# Mutating a minibinder against bacterioferritin

The target is bacterioferritin, a bacterial iron-storage protein. Its site is largely helical, with a hydrophobic patch bordered by charged side chains.

Target sequence: MSQKIIDILNEAIQAEIGAIMQYMAGHYRMPKDKHPVIREMLERISVEEMKHAEKFSKRVVALGAREAITPDIVHFSNDLVEIMDLNEKSEDDAIKMYQKHIKVCGEENDLETKAIYEEVLKDEIRHKKIFAAFKRLLETNQEGL

Starting minibinder, 63 residues: QSIKEQLFKEDSEISSEEEVQQFKNVFVSEFKKHFPDDDPDLDQILGEIGETVEKVFTRILNQ

Predicted structure:
Amino acid sequence: MSQKIIDILNEAIQAEIGAIMQYMAGHYRMPKDKHPVIREMLERISVEEMKHAEKFSKRVVALGAREAITPDIVHFSNDLVEIMDLNEKSEDDAIKMYQKHIKVCGEENDLETKAIYEEVLKDEIRHKKIFAAFKRLLETNQEGL
Amino acid sequence: QSIKEQLFKEDSEISSEEEVQQFKNVFVSEFKKHFPDDDPDLDQILGEIGETVEKVFTRILNQ
Repeated sequence: MSQKIIDILNEAIQAEIGAIMQYMAGHYRMPKDKHPVIREMLERISVEEMKHAEKFSKRVVALGAREAITPDIVHFSNDLVEIMDLNEKSEDDAIKMYQKHIKVCGEENDLETKAIYEEVLKDEIRHKKIFAAFKRLLETNQEGL
Repeated sequence: QSIKEQLFKEDSEISSEEEVQQFKNVFVSEFKKHFPDDDPDLDQILGEIGETVEKVFTRILNQ
């Protein structure tokens, strides 16, 4: 049992719990009649983050440790462009964190945990791109309409 | 209600489905403009956006 592996998994779980809360807050707190596609995508991505937290938590328990149950930092704003920007930055932070964690898995020769991170990392890269695109779409529509 | 029965008897249900598909195609086309043409995630992202648009507007039209 590697304490380094348990520590990075729990850091990841806290990041995923934070993302779940942040994206669900966006889903519920924005008016239903404004940008319903963005509201639905926030829920869809939040559900994907729940699946990530499940994968990391299952690994912590399989290693004989206790999973984290608290979030890291959660960000929110009443401005829609700022919400997309904050979400994009939260995804970027997760990408950087998980890249560091993949290196730790390599150093600890834990290929099973490494594979989990590699799968999750692909999703986070995709999420960042989606939030960046929504941000640009909103900025363009504010000028054109 | 009686309005729903008339819409069901007419081709309005098919027209609503066509309207959702047309809106989806326009939305996906606009969303695509924000990505490089060779982005390796582009097809998956556009699929997810399209499914989301379809779900949302089908739900709105059924209310």

Every structure and binding outcome here comes from computation, not experiment.

The target's patch includes Pro36, Val37, Met41, Ile130, Ala133, Phe134 and Leu137, with Glu40, Arg44, Arg126 and Lys129 around it. The starting binder meets this surface with helices 2 and 3 and the loop between them. Each design mutates the incumbent, the best design so far, and is compared with it.

## Val53Ala

The thing to know about Val53Ala is that it greatly strengthens the predicted interaction. In binder helix 3, alanine still touches target Val37, and now the binder's Val56 and Phe57 reach that residue too, although Phe35 and Lys55 lose some packing. The smaller side chain probably lets the helix settle closer. This design becomes the incumbent.

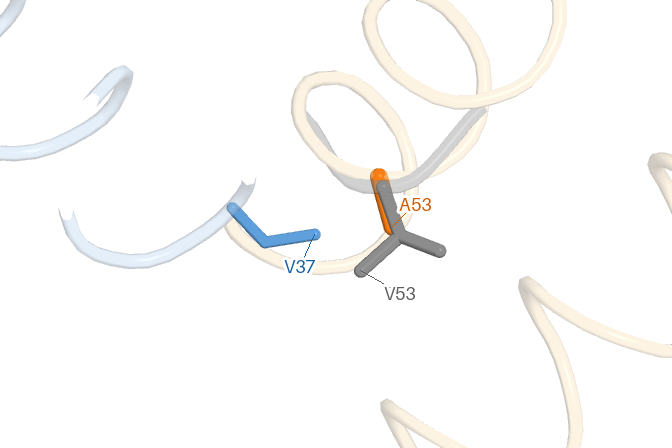
Val53Ala beside target Val37, with the old side chain gray, the new one orange and the target blue. The close-ups each come from a single predicted structure, whose polar contacts are dashed; the text follows the consensus of the predictions, so the two can differ.

## Glu48Asp

As far as predicted binding goes, Glu48Asp is detrimental. This helix 3 residue keeps its salt bridge to target Arg126 and adds one to Arg44, but no longer lies against Arg126. Glutamate's extra methylene may matter more than another charge pair, and the binder keeps Glu48.

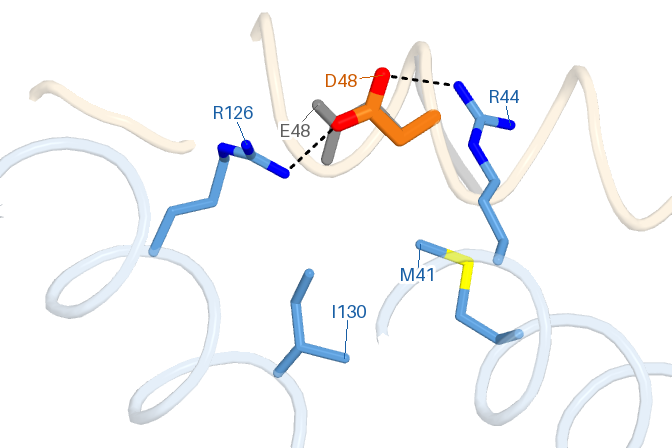
Glu48Asp with target Met41, Arg44, Arg126 and Ile130.

## Val56Glu

With Val56Glu, the target is expected to find the binder an essentially unchanged partner. The helix 3 glutamate loses contact with target Val37 and sits near the like-charged Glu40, whose salt bridge to binder Arg59 disappears. New packing by binder Phe35 and Thr52 may compensate. Val56 stays.

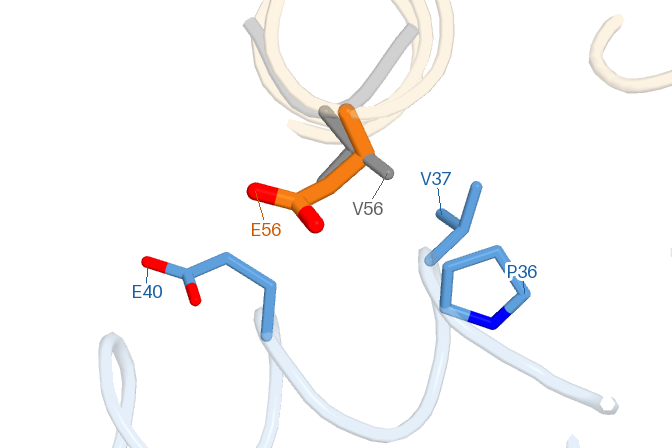
Val56Glu with target Pro36, Val37 and Glu40.

## Ile45Phe

Relative to the incumbent, Ile45Phe makes a far poorer predicted binder. Ile45, in helix 3, nestles against target Arg126, Lys129 and Ile130, whereas the mutant cannot be placed reliably on the target. An aromatic ring is probably too bulky here, and isoleucine is retained.

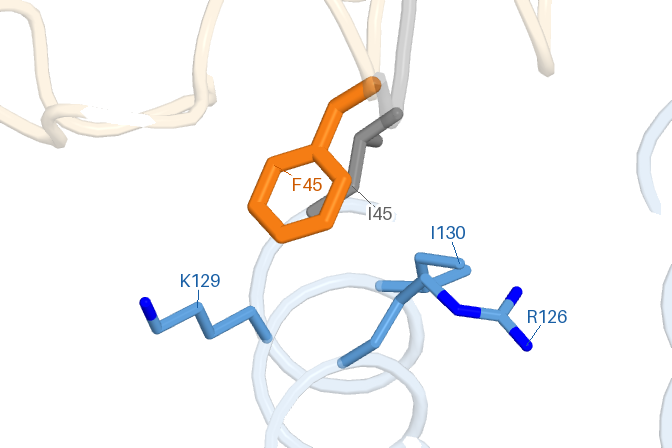
Ile45Phe with target Arg126, Lys129 and Ile130.

## Ile49Phe

The point about Ile49Phe is that it severely weakens the modelled interaction. Ile49, a turn further along helix 3, rests on target Met41 and Phe134. With phenylalanine, no dependable binding arrangement emerges, which suggests crowding despite the suitable hydrophobic chemistry. The incumbent stands.

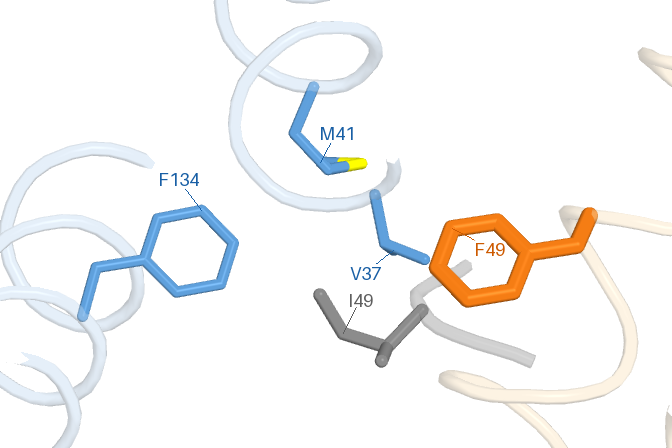
Ile49Phe laid onto the earlier design's pose, with target Val37, Met41 and Phe134.

## Asp39Thr

For computed binding, Asp39Thr is highly detrimental. Asp39, in the loop before helix 3, lies against target Lys129 and forms a salt bridge with it. Neutral threonine cannot supply that pairing, which may be why the mutant's placement is uncertain. Asp39 stays.

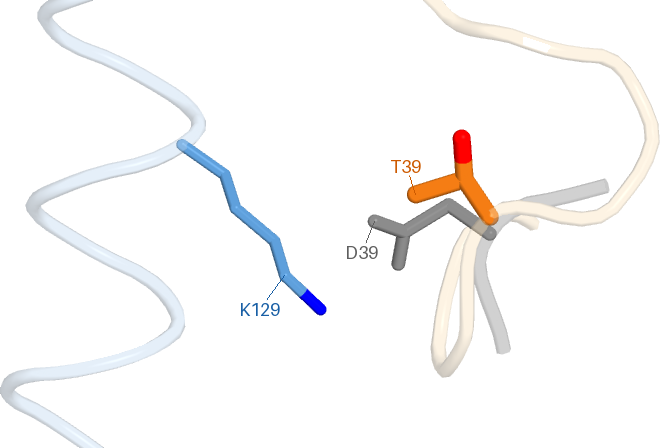
Asp39Thr beside target Lys129.

## Ser2Ala

If Ser2Ala is built in, the target is predicted to find much the same partner. Neither residue makes a lasting target contact from the binder's N-terminal loop, consistent with the neutral result. The mutation is not carried forward.

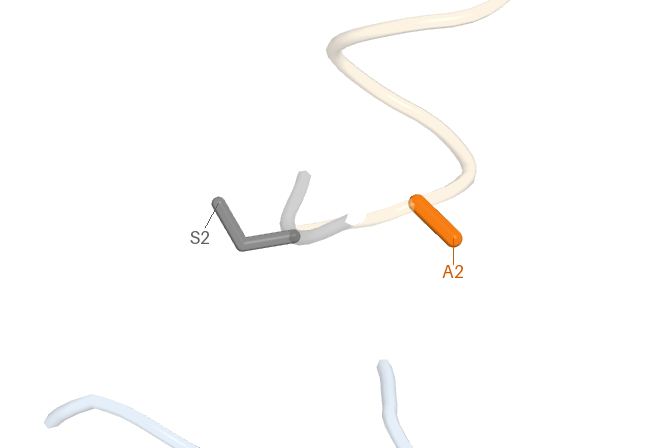
Ser2Ala, with the old binder laid onto the new pose and no target residue near enough to draw.

## Phe35Glu

Compared with the incumbent, Phe35Glu gives a much poorer binder in the prediction. Phe35, just past helix 2, leans on target Lys129. Glutamate might seem a natural partner for lysine, but the mutant has no well-defined bound position. The contact probably depends on covering the lysine's hydrocarbon stem. The mutation is dropped.

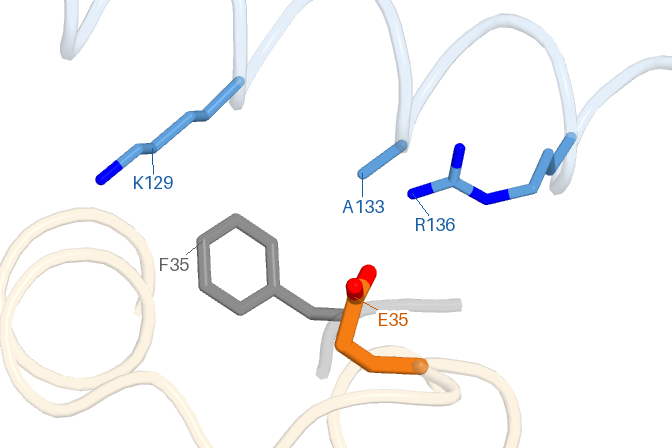
Phe35Glu laid onto the earlier design's pose, with target Lys129, Ala133 and Arg136.

## Phe35Leu

What matters about Phe35Leu is that it strengthens the predicted interaction. Leucine keeps the loop against target Lys129 and also reaches Ala133. Taken with the glutamate result, this suggests a hydrophobic position where a flexible aliphatic group fits better than a ring. Leu35 joins Ala53 in the incumbent.

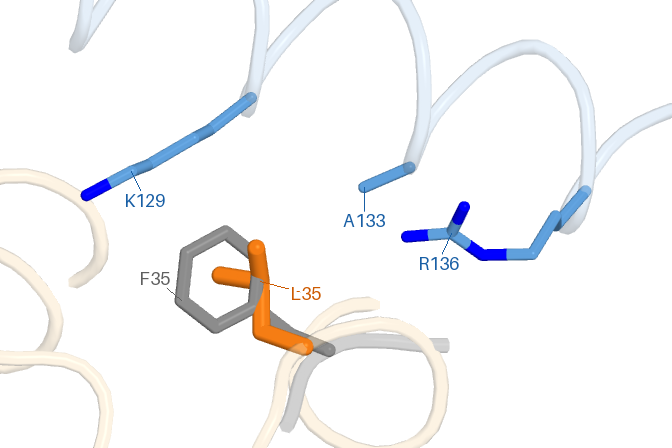
Phe35Leu with target Lys129, Ala133 and Arg136.

## Glu30Pro

As far as modelled binding goes, Glu30Pro is very damaging. Glu30 only grazes target Leu137, and proline merely brushes Leu137 and Leu145. Meanwhile, packing against Leu137 passes from binder Phe27 to Phe31. Proline lacks a backbone amide hydrogen and probably distorts helix 2, which carries both rings. Glu30 stays.

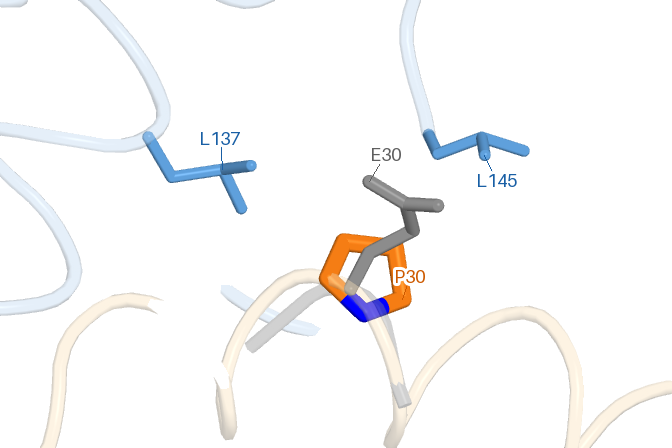
Glu30Pro with target Leu137 and Leu145.

## Ser12Ile

With Ser12Ile in place, the target is expected to find a tighter partner. The loop serine has no persistent contact, but isoleucine reaches target Pro36, replacing binder Ile60 there. Binder Phe8 now meets target Leu137 and Asn141, while binder Phe27 trades target Leu145 for Phe134. The added hydrophobic contact seems to draw helix 1 into the interface. Ile12 is carried forward.

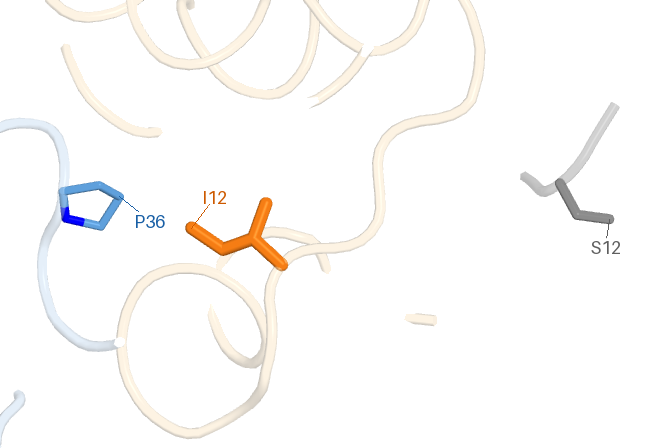
Ser12Ile beside target Pro36, with the old binder laid onto the new pose.

## Ile49Val

Relative to the incumbent, Ile49Val makes a roughly equivalent predicted binder. Valine holds on to target Met41 but falls short of Phe134. This helix 3 position apparently tolerates a small gap much better than the bulk of phenylalanine. Ile49 is retained.

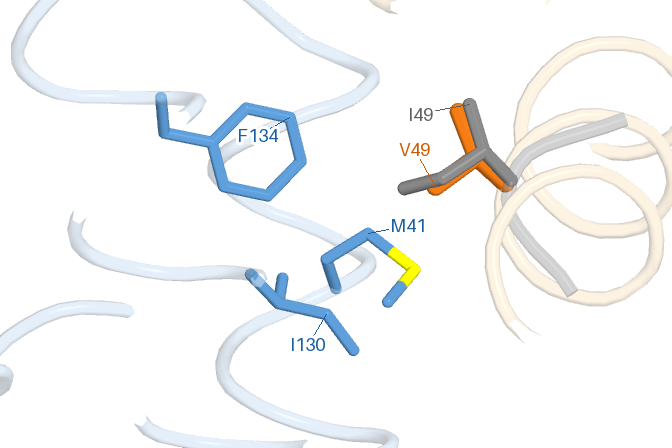
Ile49Val with target Met41, Ile130 and Phe134.

## Asp39Arg

The thing to know about Asp39Arg is that it sharply weakens the computed interaction. The loop's acidic partner for target Lys129 becomes a positive charge, and no trustworthy complex results. Repulsion may contribute, but neutral threonine also fares badly, so losing the carboxylate is the likelier common cause. The incumbent is unchanged.

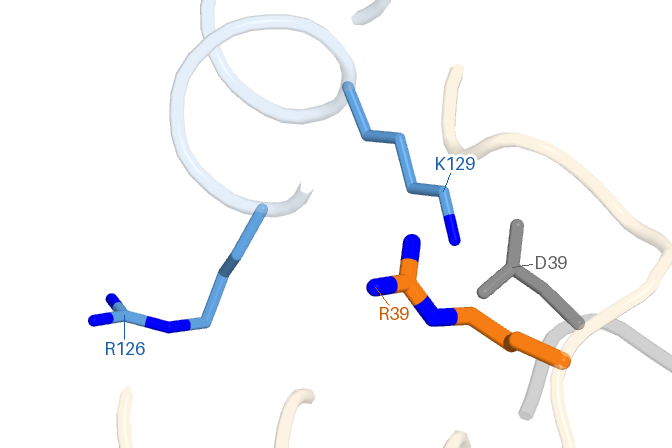
Asp39Arg laid onto the earlier design's pose, with target Arg126 and Lys129.

## Phe8Gln

In terms of predicted binding, Phe8Gln is strongly detrimental. The helix 1 ring lies against target Leu137 and Asn141, whereas polar glutamine finds no stable contact. Binder Ile12 also leaves target Pro36, and binder Ile60 returns there. Phe8 and Ile12 therefore appear to support each other, and both stay.

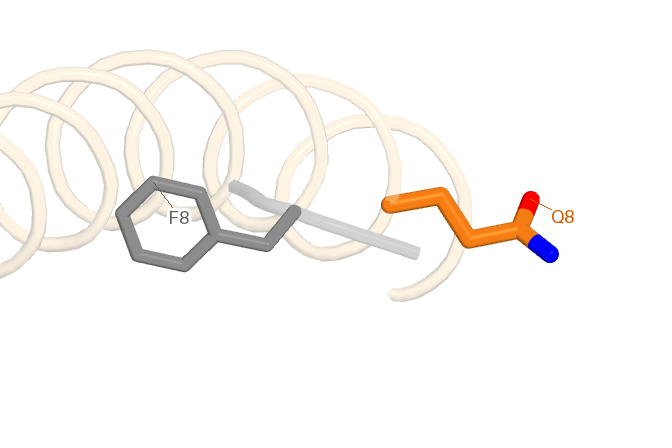
Phe8Gln, with the old binder laid onto the new pose and no target residue close enough to show.

## Glu51Pro

If Glu51Pro is introduced, the target is predicted to find a far looser partner. The salt bridge to target Arg44 goes, and the binder's Phe8 and Ile12 lose their target contacts as well. Proline in the middle of helix 3 may disturb the binder's whole seating, though this design cannot separate that from the lost charge. Glu51 is kept.

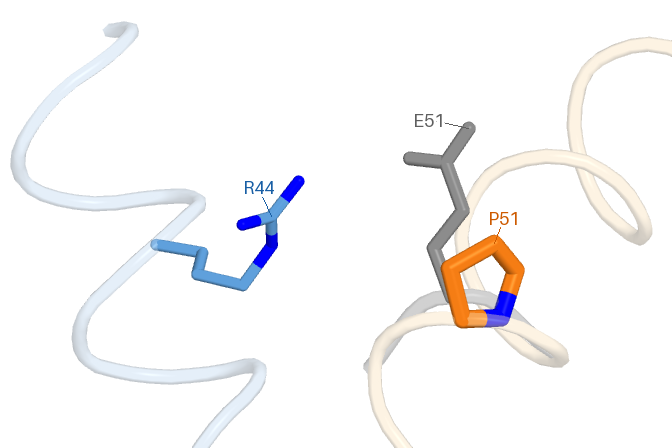
Glu51Pro beside target Arg44.

## His34Phe

Set against the incumbent, His34Phe gives about the same predicted binding. From helix 2, either ring contacts target Ala133, Arg136 and Leu137. Phenylalanine adds Thr140 but loses a backbone hydrogen bond with Arg136, plausibly an even trade. His34 remains.

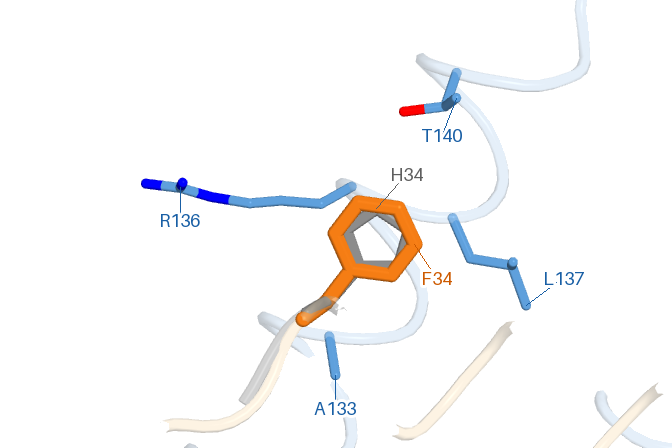
His34Phe with target Ala133, Arg136, Leu137 and Thr140.

## Ser12Ile, Phe35Leu and Val53Ala together

The best design overall carries these three mutations. Its predicted binding is far better than that of the start, and its interface is modelled with confidence.

Final sequence: QSIKEQLFKEDIEISSEEEVQQFKNVFVSEFKKHLPDDDPDLDQILGEIGETAEKVFTRILNQ

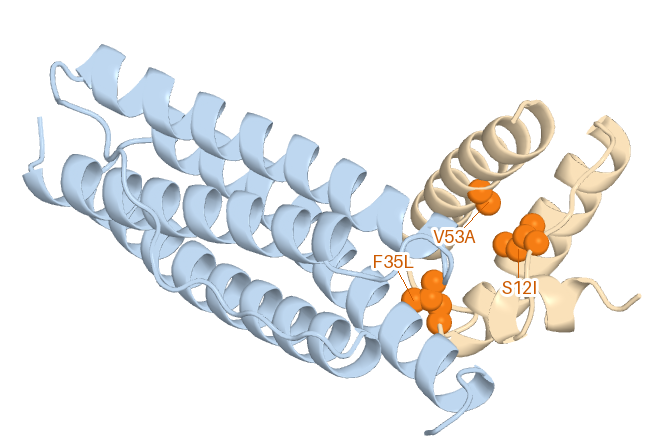
The final complex, with the target pale blue, the binder pale orange and side chains that differ from the start as orange spheres.

## What this target wants from a binder

The predictions favor hydrophobic side chains of carefully matched size. On binder helix 3, that means a small alanine at 53 against target Val37, isoleucine at 45, and isoleucine or valine at 49. Binder Leu35 suits target Lys129 and Ala133, while binder Ile12 and Phe8 extend the interface over target Pro36 and Leu137, respectively. The binder's Phe27 and Phe31 also cover the patch, though no mutation tests them, and either histidine or phenylalanine serves at 34.

Around the patch, the predictions favor acidic binder residues facing the target's basic ones: Asp39 to Lys129, the longer Glu48 to Arg126, and Glu51 to Arg44. Binder positions 2 and 56 tolerate the substitutions tried.

They disfavor phenylalanine at binder positions 45 and 49, glutamine at 8, glutamate at 35, loss of the acid at 39, and proline within the interface helices, even where the original side chain hardly meets the target.